The target is a YqcC-like domain-containing protein from Gammaproteobacteria.

Target sequence: MNQTFSGHHTLADLLIALQISLQDSGLWECEQPNHEALQSQQPFCIDTMSFEQWLRYVMIEKFKDLLQSGSALPNRCHISPMAEEAFKGDDSVDLSRIIECLDQIDQHLSGQ

Starting minibinder: MSKEEFDRLADEEAEKLIEETLRELGKEGEEDREKLRELWRKLMELIDRMGANFTVEQVIDMFGFFLWFIFN

Structure prediction before any mutation:
Amino acid sequence: MNQTFSGHHTLADLLIALQISLQDSGLWECEQPNHEALQSQQPFCIDTMSFEQWLRYVMIEKFKDLLQSGSALPNRCHISPMAEEAFKGDDSVDLSRIIECLDQIDQHLSGQ
Amino acid sequence: MSKEEFDRLADEEAEKLIEETLRELGKEGEEDREKLRELWRKLMELIDRMGANFTVEQVIDMFGFFLWFIFN
């Protein structure tokens, strides 16, 4: 494996941290969307699933597929402000860890 | 800034990103362009429903990620 793969390794670590933060907040335990829901063409699948469902079953799965195939990563990523809005009103301390993980993912991908 | 000014600036930047995206995909048709405009409209509708006060830069970055996500 060549040295350019290190950026993918960093993303893999960040995805693990994101999963842990979602588990700690109780948001990881959400129902898997059906096949039709996964075909949404709306931003963040807003018409067919919750934001935590989108994170777990769509975004994280997409990034895992990219890592497994060695595909190019996006050079624009700005998920954390959307997450702040979607989770607004949840006073859980664990929410701040989720946002921090998403900020790190945003910065990692946008900084490449 | 006013909502009208925000919308005008955001639409202008979104058009630039649409043109860049079409060029990367190797597409030139007006149908493809209008499809991307529809996606932009859906994102702006979502942001309006949320009542969020994002900056133009934030909205354009969200649109870029959304387009990447749709086509990759």
């Amino acid at each position: 494996m060549n040295q350019t793969f290190s950026g993918h390794h960093t993303l893999a670590d960040l995805l693990i941290a994101l999963q842990i933060s979602l588990q700690d907040s109780g948001l990881w335990e959400c129902e898997q969307p059906n096949h039709e829901a996964l075909q949404s063409q709306q931003p963040f699948c807003i018409d067919t699933m919750s934001f935590e469902q989108w994170l777990r079953y769509v975004m994280i799965e997409k990034f895992k597929d990219l890592l497994q195939s060695g595909s190019a990563l996006p050079n624009r990523c700005h998920i954390s402000p959307m997450a702040e809005e979607a989770f607004k009103g949840d006073d859980s301390v664990d929410l701040s860890r989720i946002i921090e993980c998403l900020d790190q993912i945003d910065q990692h991908l946008s900084g490449q | 800034m006013s909502k009208e000014e925000f919308d005008r600036l955001a639409d202008e930047e979104a058009e630039k990103l649409i043109e860049e995206t079409l060029r990367e995909l190797g597409k030139e048709g007006e149908e493809d362009r209008e499809k991307l405009r529809e996606l932009w409209r859906k994102l702006m509708e979502l942001i309006d429903r949320m009542g969020a006060n994002f900056t133009v830069e934030q909205v354009i970055d969200m649109f870029g990620f959304f387009l990447w996500f749709i086509f990759n």

Every structure and every effect on binding described here is a computer prediction, not a measurement.

Problem: Binder M50, in helix 2, rests against target M82 and E85. In which direction does M50N push binding?

Solution: Downward, by prediction. N50 still reaches target E85 but loses M82, probably because a short, polar amide is a poor partner for a greasy methionine. The starting design remains the current lead.

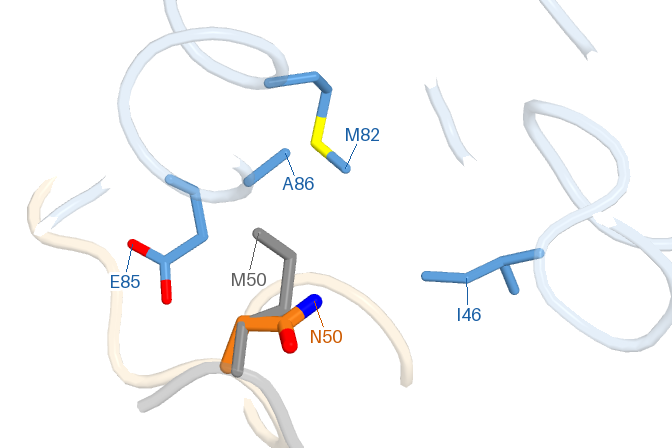
M50N near target M82 and E85, with the old side chain gray, the new one orange and target residues blue. The close-ups each come from a single predicted structure, whose polar contacts are dashed; only those that persist from model to model count as bonds in the text.

Problem: Binder D61, in helix 3, forms a salt bridge with target R76 and a hydrogen bond with H78. Should we worry that D61Q might wreck binding?

Solution: No, it is predicted to enhance binding greatly, and this design becomes the current lead. Q61 lies against target R76 and hydrogen-bonds to S110, while binder L17 meets R76 and binder E20 takes over the salt bridge. The longer, neutral side chain seems to reach a new partner while leaving the arginine available to others.

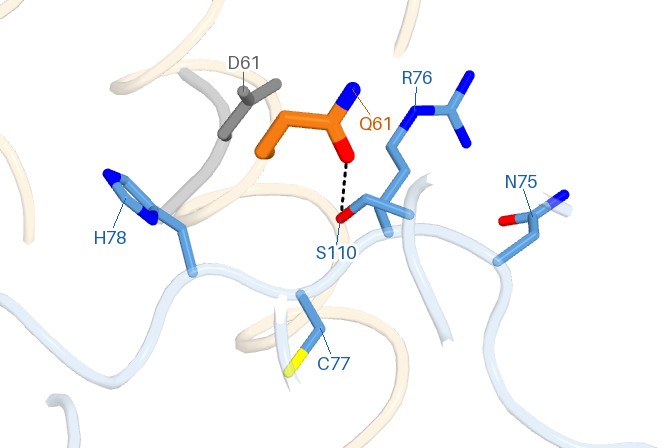
D61Q beside target R76, H78 and S110.

Problem: Binder Q61 now touches target R76 and S110. Is there any binding benefit from Q61N?

Solution: None; it is a predicted liability. N61 keeps target R76 but loses the S110 hydrogen bond, and binder E20 loses its salt bridge. With one carbon fewer, the amide probably falls short of the serine.

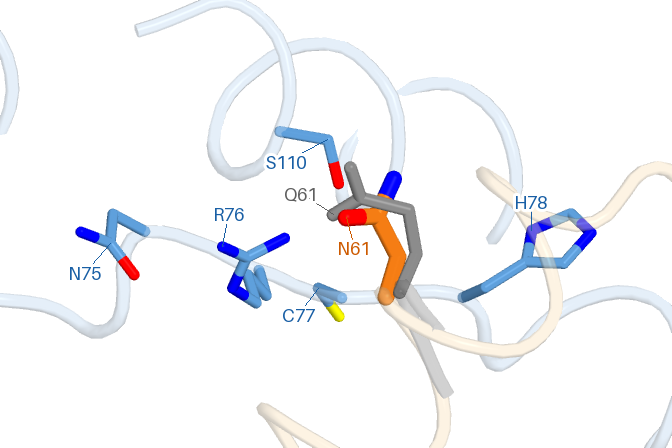
Q61N beside target R76, H78 and S110.

Problem: Q61V puts a branched hydrocarbon in place of the glutamine touching target R76 and S110. Which way does binding move?

Solution: Sharply downward in the prediction. V61 touches target H78 instead, and binder L17 parts from R76. Valine's side chain cannot hydrogen-bond to target S110, which may explain some of the drop.

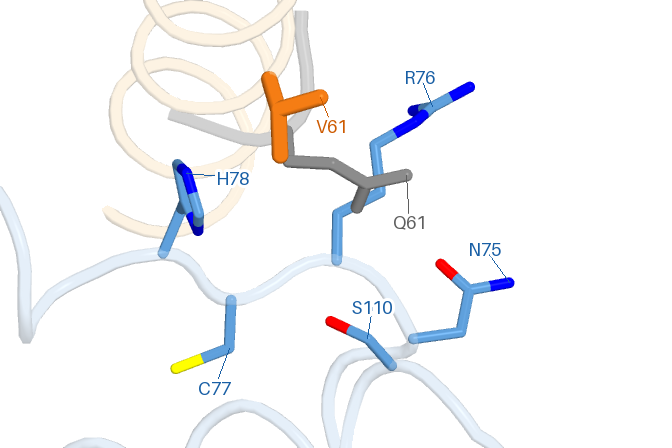
Q61V beside target R76, H78 and S110.

Problem: Binder I70, in helix 3, only grazes target Q41. Need we fear for binding with I70L?

Solution: Yes, binding is predicted to worsen greatly. L70 has no lasting target contact, and binder Q61 loses its bond to target S110. Moving the side chain's branch may shift how the helix sits, though the contacts do not explain so large a loss.

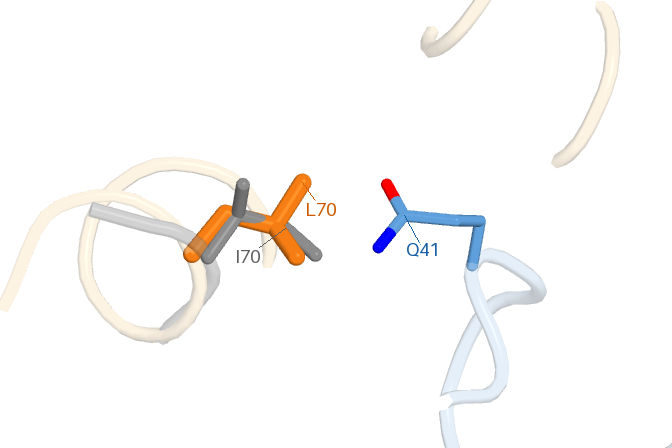
I70L near target Q41.

Problem: Binder K42, in helix 2, leans on target Q42. Does binding gain anything from K42L?

Solution: No, it is expected to suffer. L42 touches target Q42 and P43, but binder Q61 again loses its bond to target S110. The cost may therefore lie away from the mutation itself.

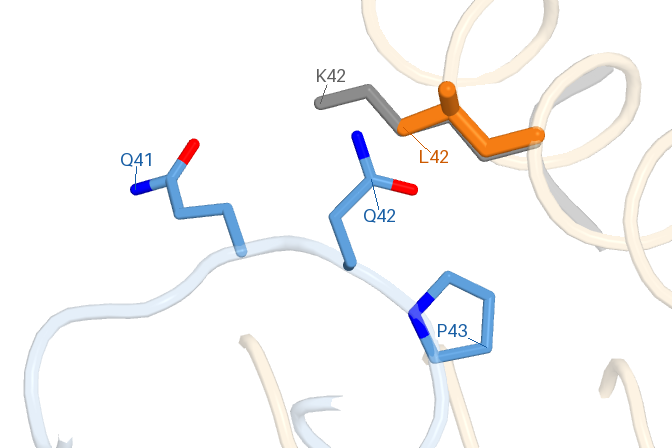
K42L beside target Q41, Q42 and P43.

Problem: Binder M62, in helix 3, nestles against target F44 and H78. Where does M62R send binding?

Solution: Far downward, by prediction. No reliable bound arrangement emerges, so there are no new contacts to describe. Plausibly, a long, charged arginine cannot settle where the nonpolar methionine fits.

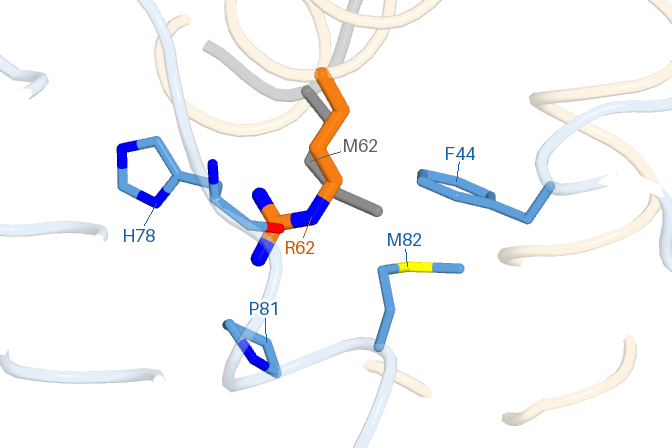
M62R with target F44, H78, P81 and M82.

Problem: Binder F54, in a loop, sits against target P81. Should we worry about losing its ring through F54M?

Solution: No, predicted binding improves, and this design becomes the current lead. M54 only brushes target H78 and P81, but binder M62 gains target P81, binder F66 gains target F44, and binder K42 hydrogen-bonds to the backbone of target Q41. A flexible side chain may let the rest of the interface settle closer.

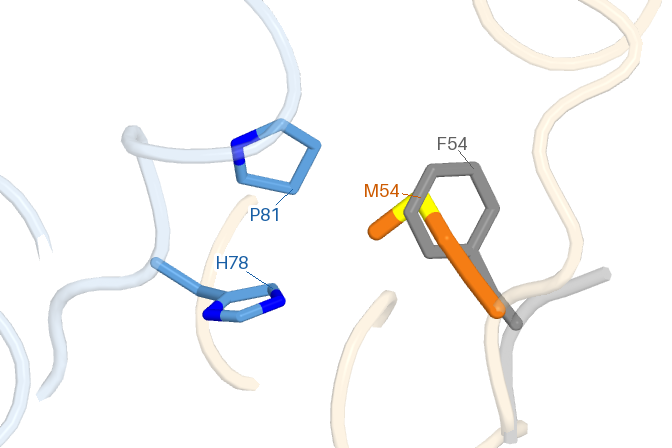
F54M near target H78 and P81.

Problem: Binder Q61 touches target R76 and bonds to S110, while binder G64, also in helix 3, scarcely reaches R76. Is there any benefit from Q61S with G64E?

Solution: None; the pair is a severe predicted liability. E64 makes a salt bridge with target R76, but S61 keeps only faint contacts and binder L17 loses R76. The new bridge apparently cannot repay those losses, though neither mutation can be blamed alone.

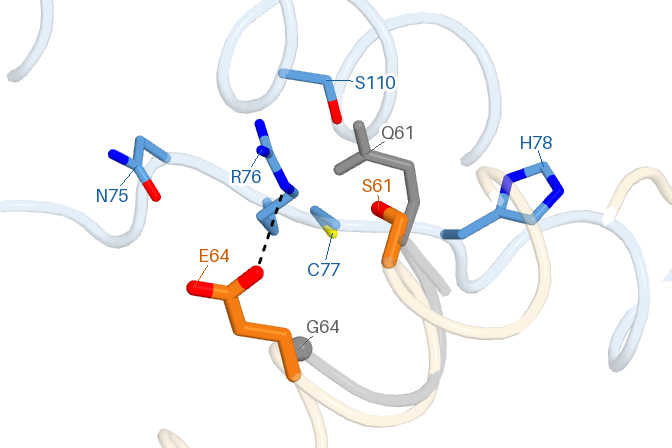
Q61S and G64E near target R76, C77, H78 and S110.

Problem: Binder L17, in helix 1, lies against target R76, and binder M62 against target F44, H78 and P81. In which direction do L17E and M62T together push binding?

Solution: Steeply downward, as computed. E17 forms a salt bridge with target R76 and T62 hydrogen-bonds to the backbone of target H78, but the methionine's packing is gone and binder Q61 loses both partners. Polar bonds may be poor substitutes for packing here, although the two mutations are not tested separately.

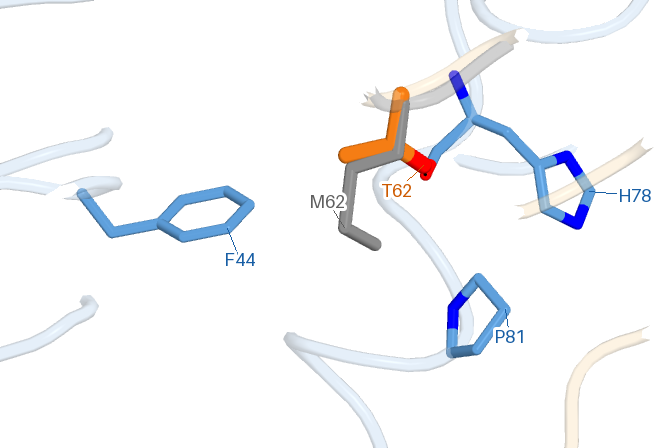
M62T beside target F44, H78 and P81.

Problem: Binder M54 makes only glancing contact with target H78 and P81. Is M54A cause for concern?

Solution: Yes, predicted binding is much weaker. A54 has no steady partner, and binder M50 and M62 both lose target P81. Position 54 seems to support its neighbors, with alanine too small for the job and methionine fitting better than phenylalanine.

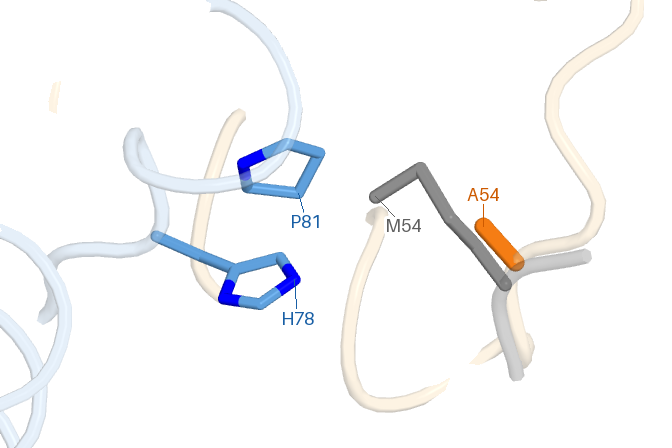
M54A near target H78 and P81.

Problem: In helix 3, binder F65 contacts target W54, F63, P74, C77 and I79, and binder W68 contacts target K62, F63, L66 and P74. Does binding benefit from F65I with W68F?

Solution: Yes, a benefit is predicted, and this design becomes the current lead. I65 keeps target P74, C77 and I79, while F68 keeps target K62, L66 and P74. Binder L46 gains target P43 and binder F66 gains target Q41. Binder Q61 now rests on target C77 and no longer bonds to S110. Smaller hydrophobic side chains may let the binder reseat itself, but the credit belongs to the pair.

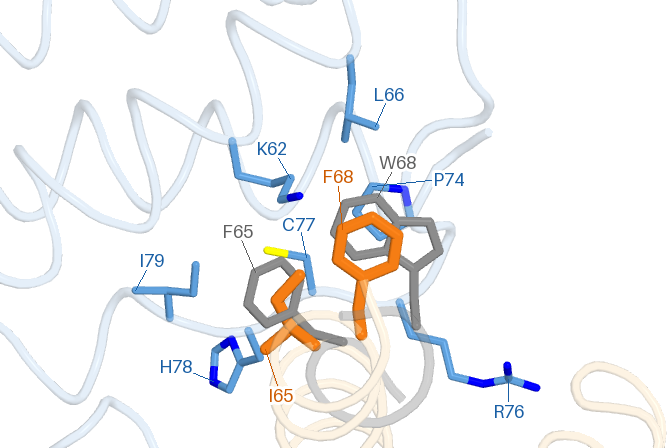
F65I and W68F among target K62, L66, P74, C77 and I79.

Problem: Binder Q61 touches target C77, and binder F66, in helix 3, lies along the target loop at Q41, Q42 and P43. Might Q61A with F66Y wreck binding?

Solution: No, the pair seems to leave predicted binding alone, so the current lead stays. A61 still touches target C77, and Y66 keeps the loop contacts while adding a hydrogen bond to the backbone of target Q41. The preserved packing probably matters more than the added bond.

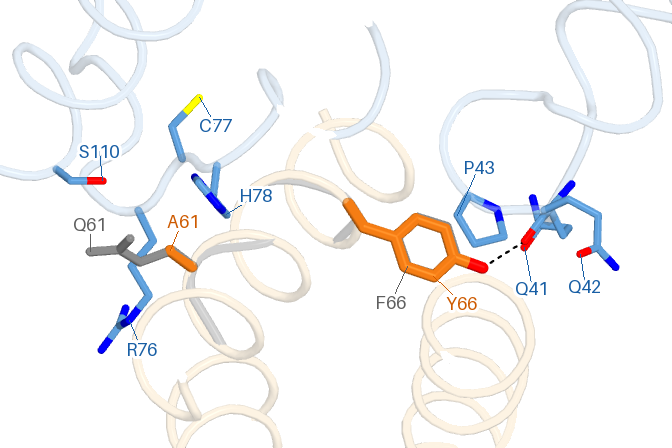
F66Y and Q61A with target Q41, Q42, P43 and C77.

Problem: In helix 3, binder Q58 touches target H78, and binder I70 now rests on target Q41. Is anything gained from Q58E with I70V?

Solution: No benefit and no harm are predicted. E58 keeps target H78, while V70 only skims target Q41. Valine branches where isoleucine does, which might explain why it is tolerated when leucine is not, though the surrounding design also differs.

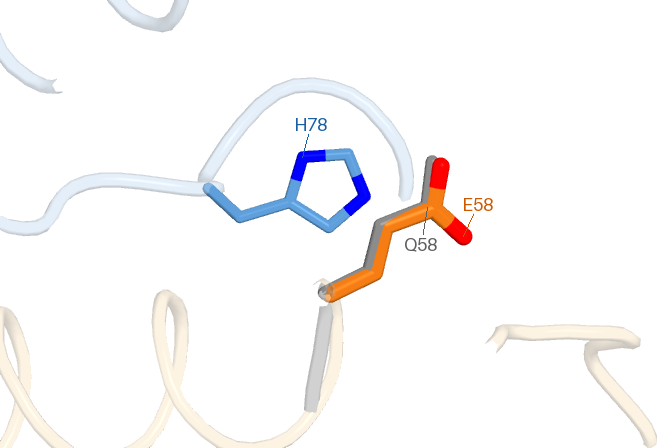
Q58E beside target H78.

Problem: Q61D returns the starting aspartate to the binder position now touching target C77. Which way does it push binding?

Solution: Nowhere; predicted binding stays put. D61 keeps target C77 and forms a salt bridge with R76 as binder E20 loses its own, so one bridge appears to replace another. Glutamine's earlier advantage may depend on the bond to target S110, which the current lead lacks.

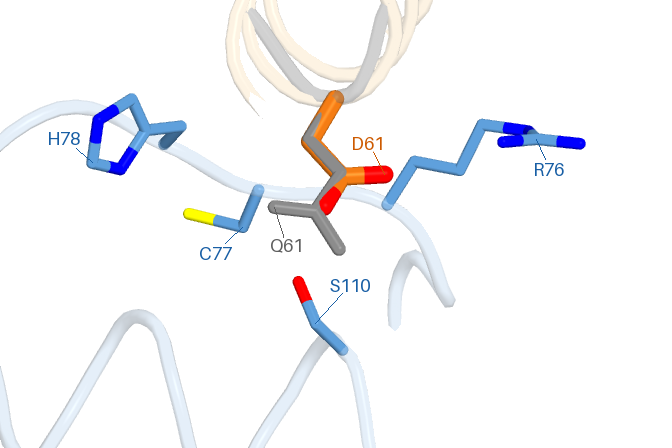
Q61D beside target R76 and C77.

Problem: With binder Q61 resting on target C77, should we worry about Q61N in this setting?

Solution: No, modelled binding is about the same. N61 touches target C77 and hydrogen-bonds to R76. With no bond to target S110 left to lose, the shorter reach presumably costs little. The same mutation can fare differently in different designs.

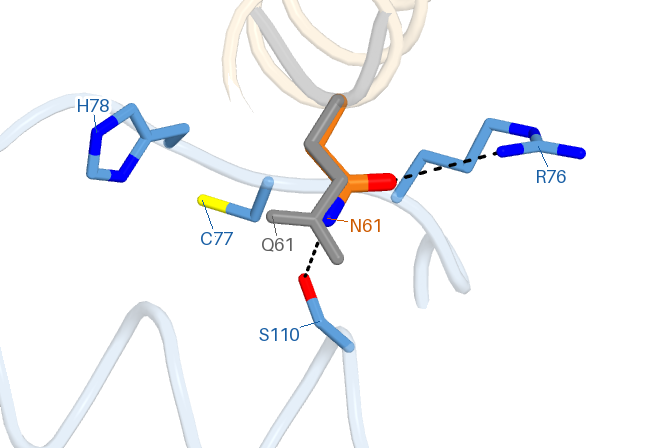
Q61N beside target R76, C77 and S110.

Problem: Binder K42 lies against target Q42. Is there any binding benefit from K42R?

Solution: Neither benefit nor harm is expected. R42 keeps that contact and hydrogen-bonds to the backbone of target Q41. Either long, positive side chain seems to suit this polar loop, and the extra bond may merely replace one with water.

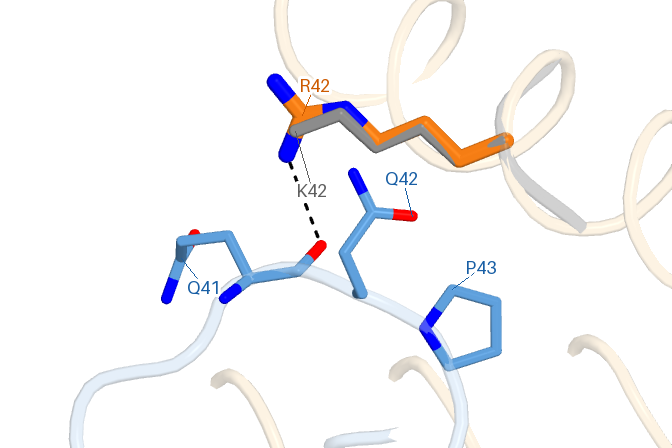
K42R beside target Q41, Q42 and P43.

Problem: Binder Q58 sits against target H78. In which direction does Q58M move binding?

Solution: In neither, by prediction. M58 touches the same histidine. Glutamine, glutamate and methionine all make this contact, suggesting that it is indifferent to the chemistry at the side chain's tip.

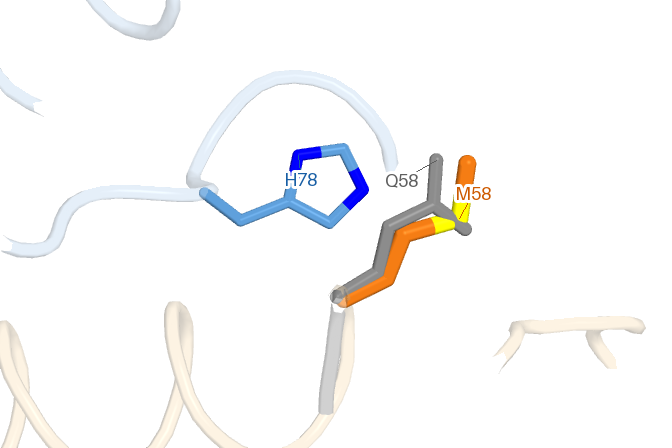
Q58M beside target H78.

Problem: Binder F68 fits against target K62, L66 and P74. Could adding a hydroxyl through F68Y spoil binding?

Solution: No, it is predicted to make little difference. Y68 keeps the same partners, so the ring probably does the work. The current lead stays.

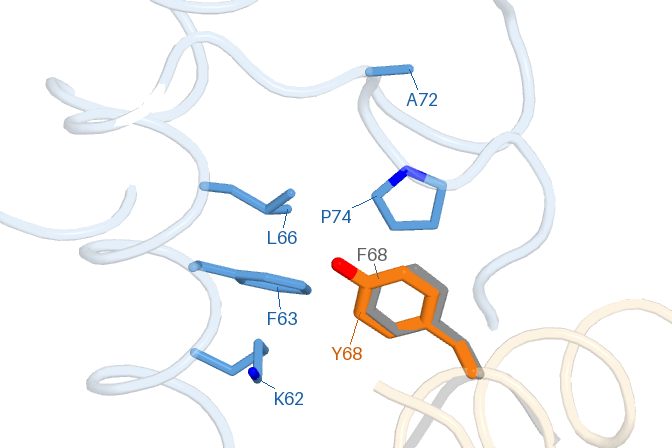
F68Y among target K62, L66 and P74.

The best design overall carries F54M, D61Q, F65I and W68F, and is predicted to bind far better than the start.

Final sequence: MSKEEFDRLADEEAEKLIEETLRELGKEGEEDREKLRELWRKLMELIDRMGANMTVEQVIQMFGIFLFFIFN

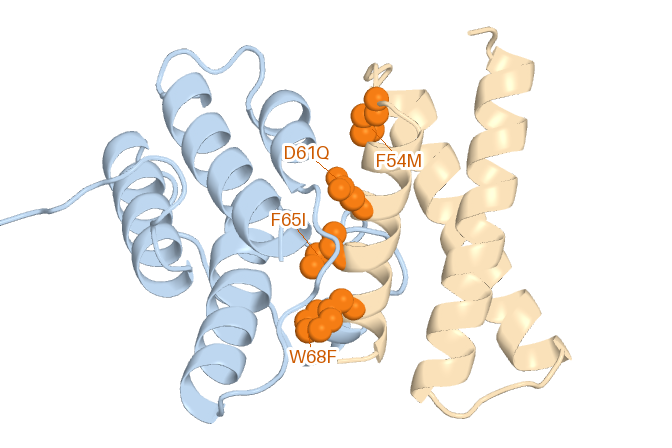
The final complex, with the target pale blue, the binder pale orange and side chains that differ from the start as orange spheres.

What, then, does this target want from a binder? The predictions favor a hydrophobic face built from helices 2 and 3. Binder L43, L46, M50 and M62 cover the target patch around P43, F44, P81 and M82. Binder I65, F68 and F69 cover the patch that includes target W54, K62, L66, P74 and I79, where isoleucine at 65 with phenylalanine at 68 is preferred to the bulkier starting pair. Binder positions 66 and 68 appear to accept either phenylalanine or tyrosine, and methionine is favored in the supporting role at binder position 54.

Around that face, the predictions favor binder L17 and E20 against target R76, lysine or arginine at binder position 42, and isoleucine or perhaps valine at 70. Glutamine is the safest choice at 61, though it stands out only where it can reach target S110. Binder position 58 is permissive.

The binder changes that the predictions discourage are a short polar residue at 50, arginine at 62, alanine at 54, valine at 61, and leucine at 42 or 70. They also warn against giving up existing packing for a new salt bridge or hydrogen bond, since an added polar contact is no guarantee of better predicted binding.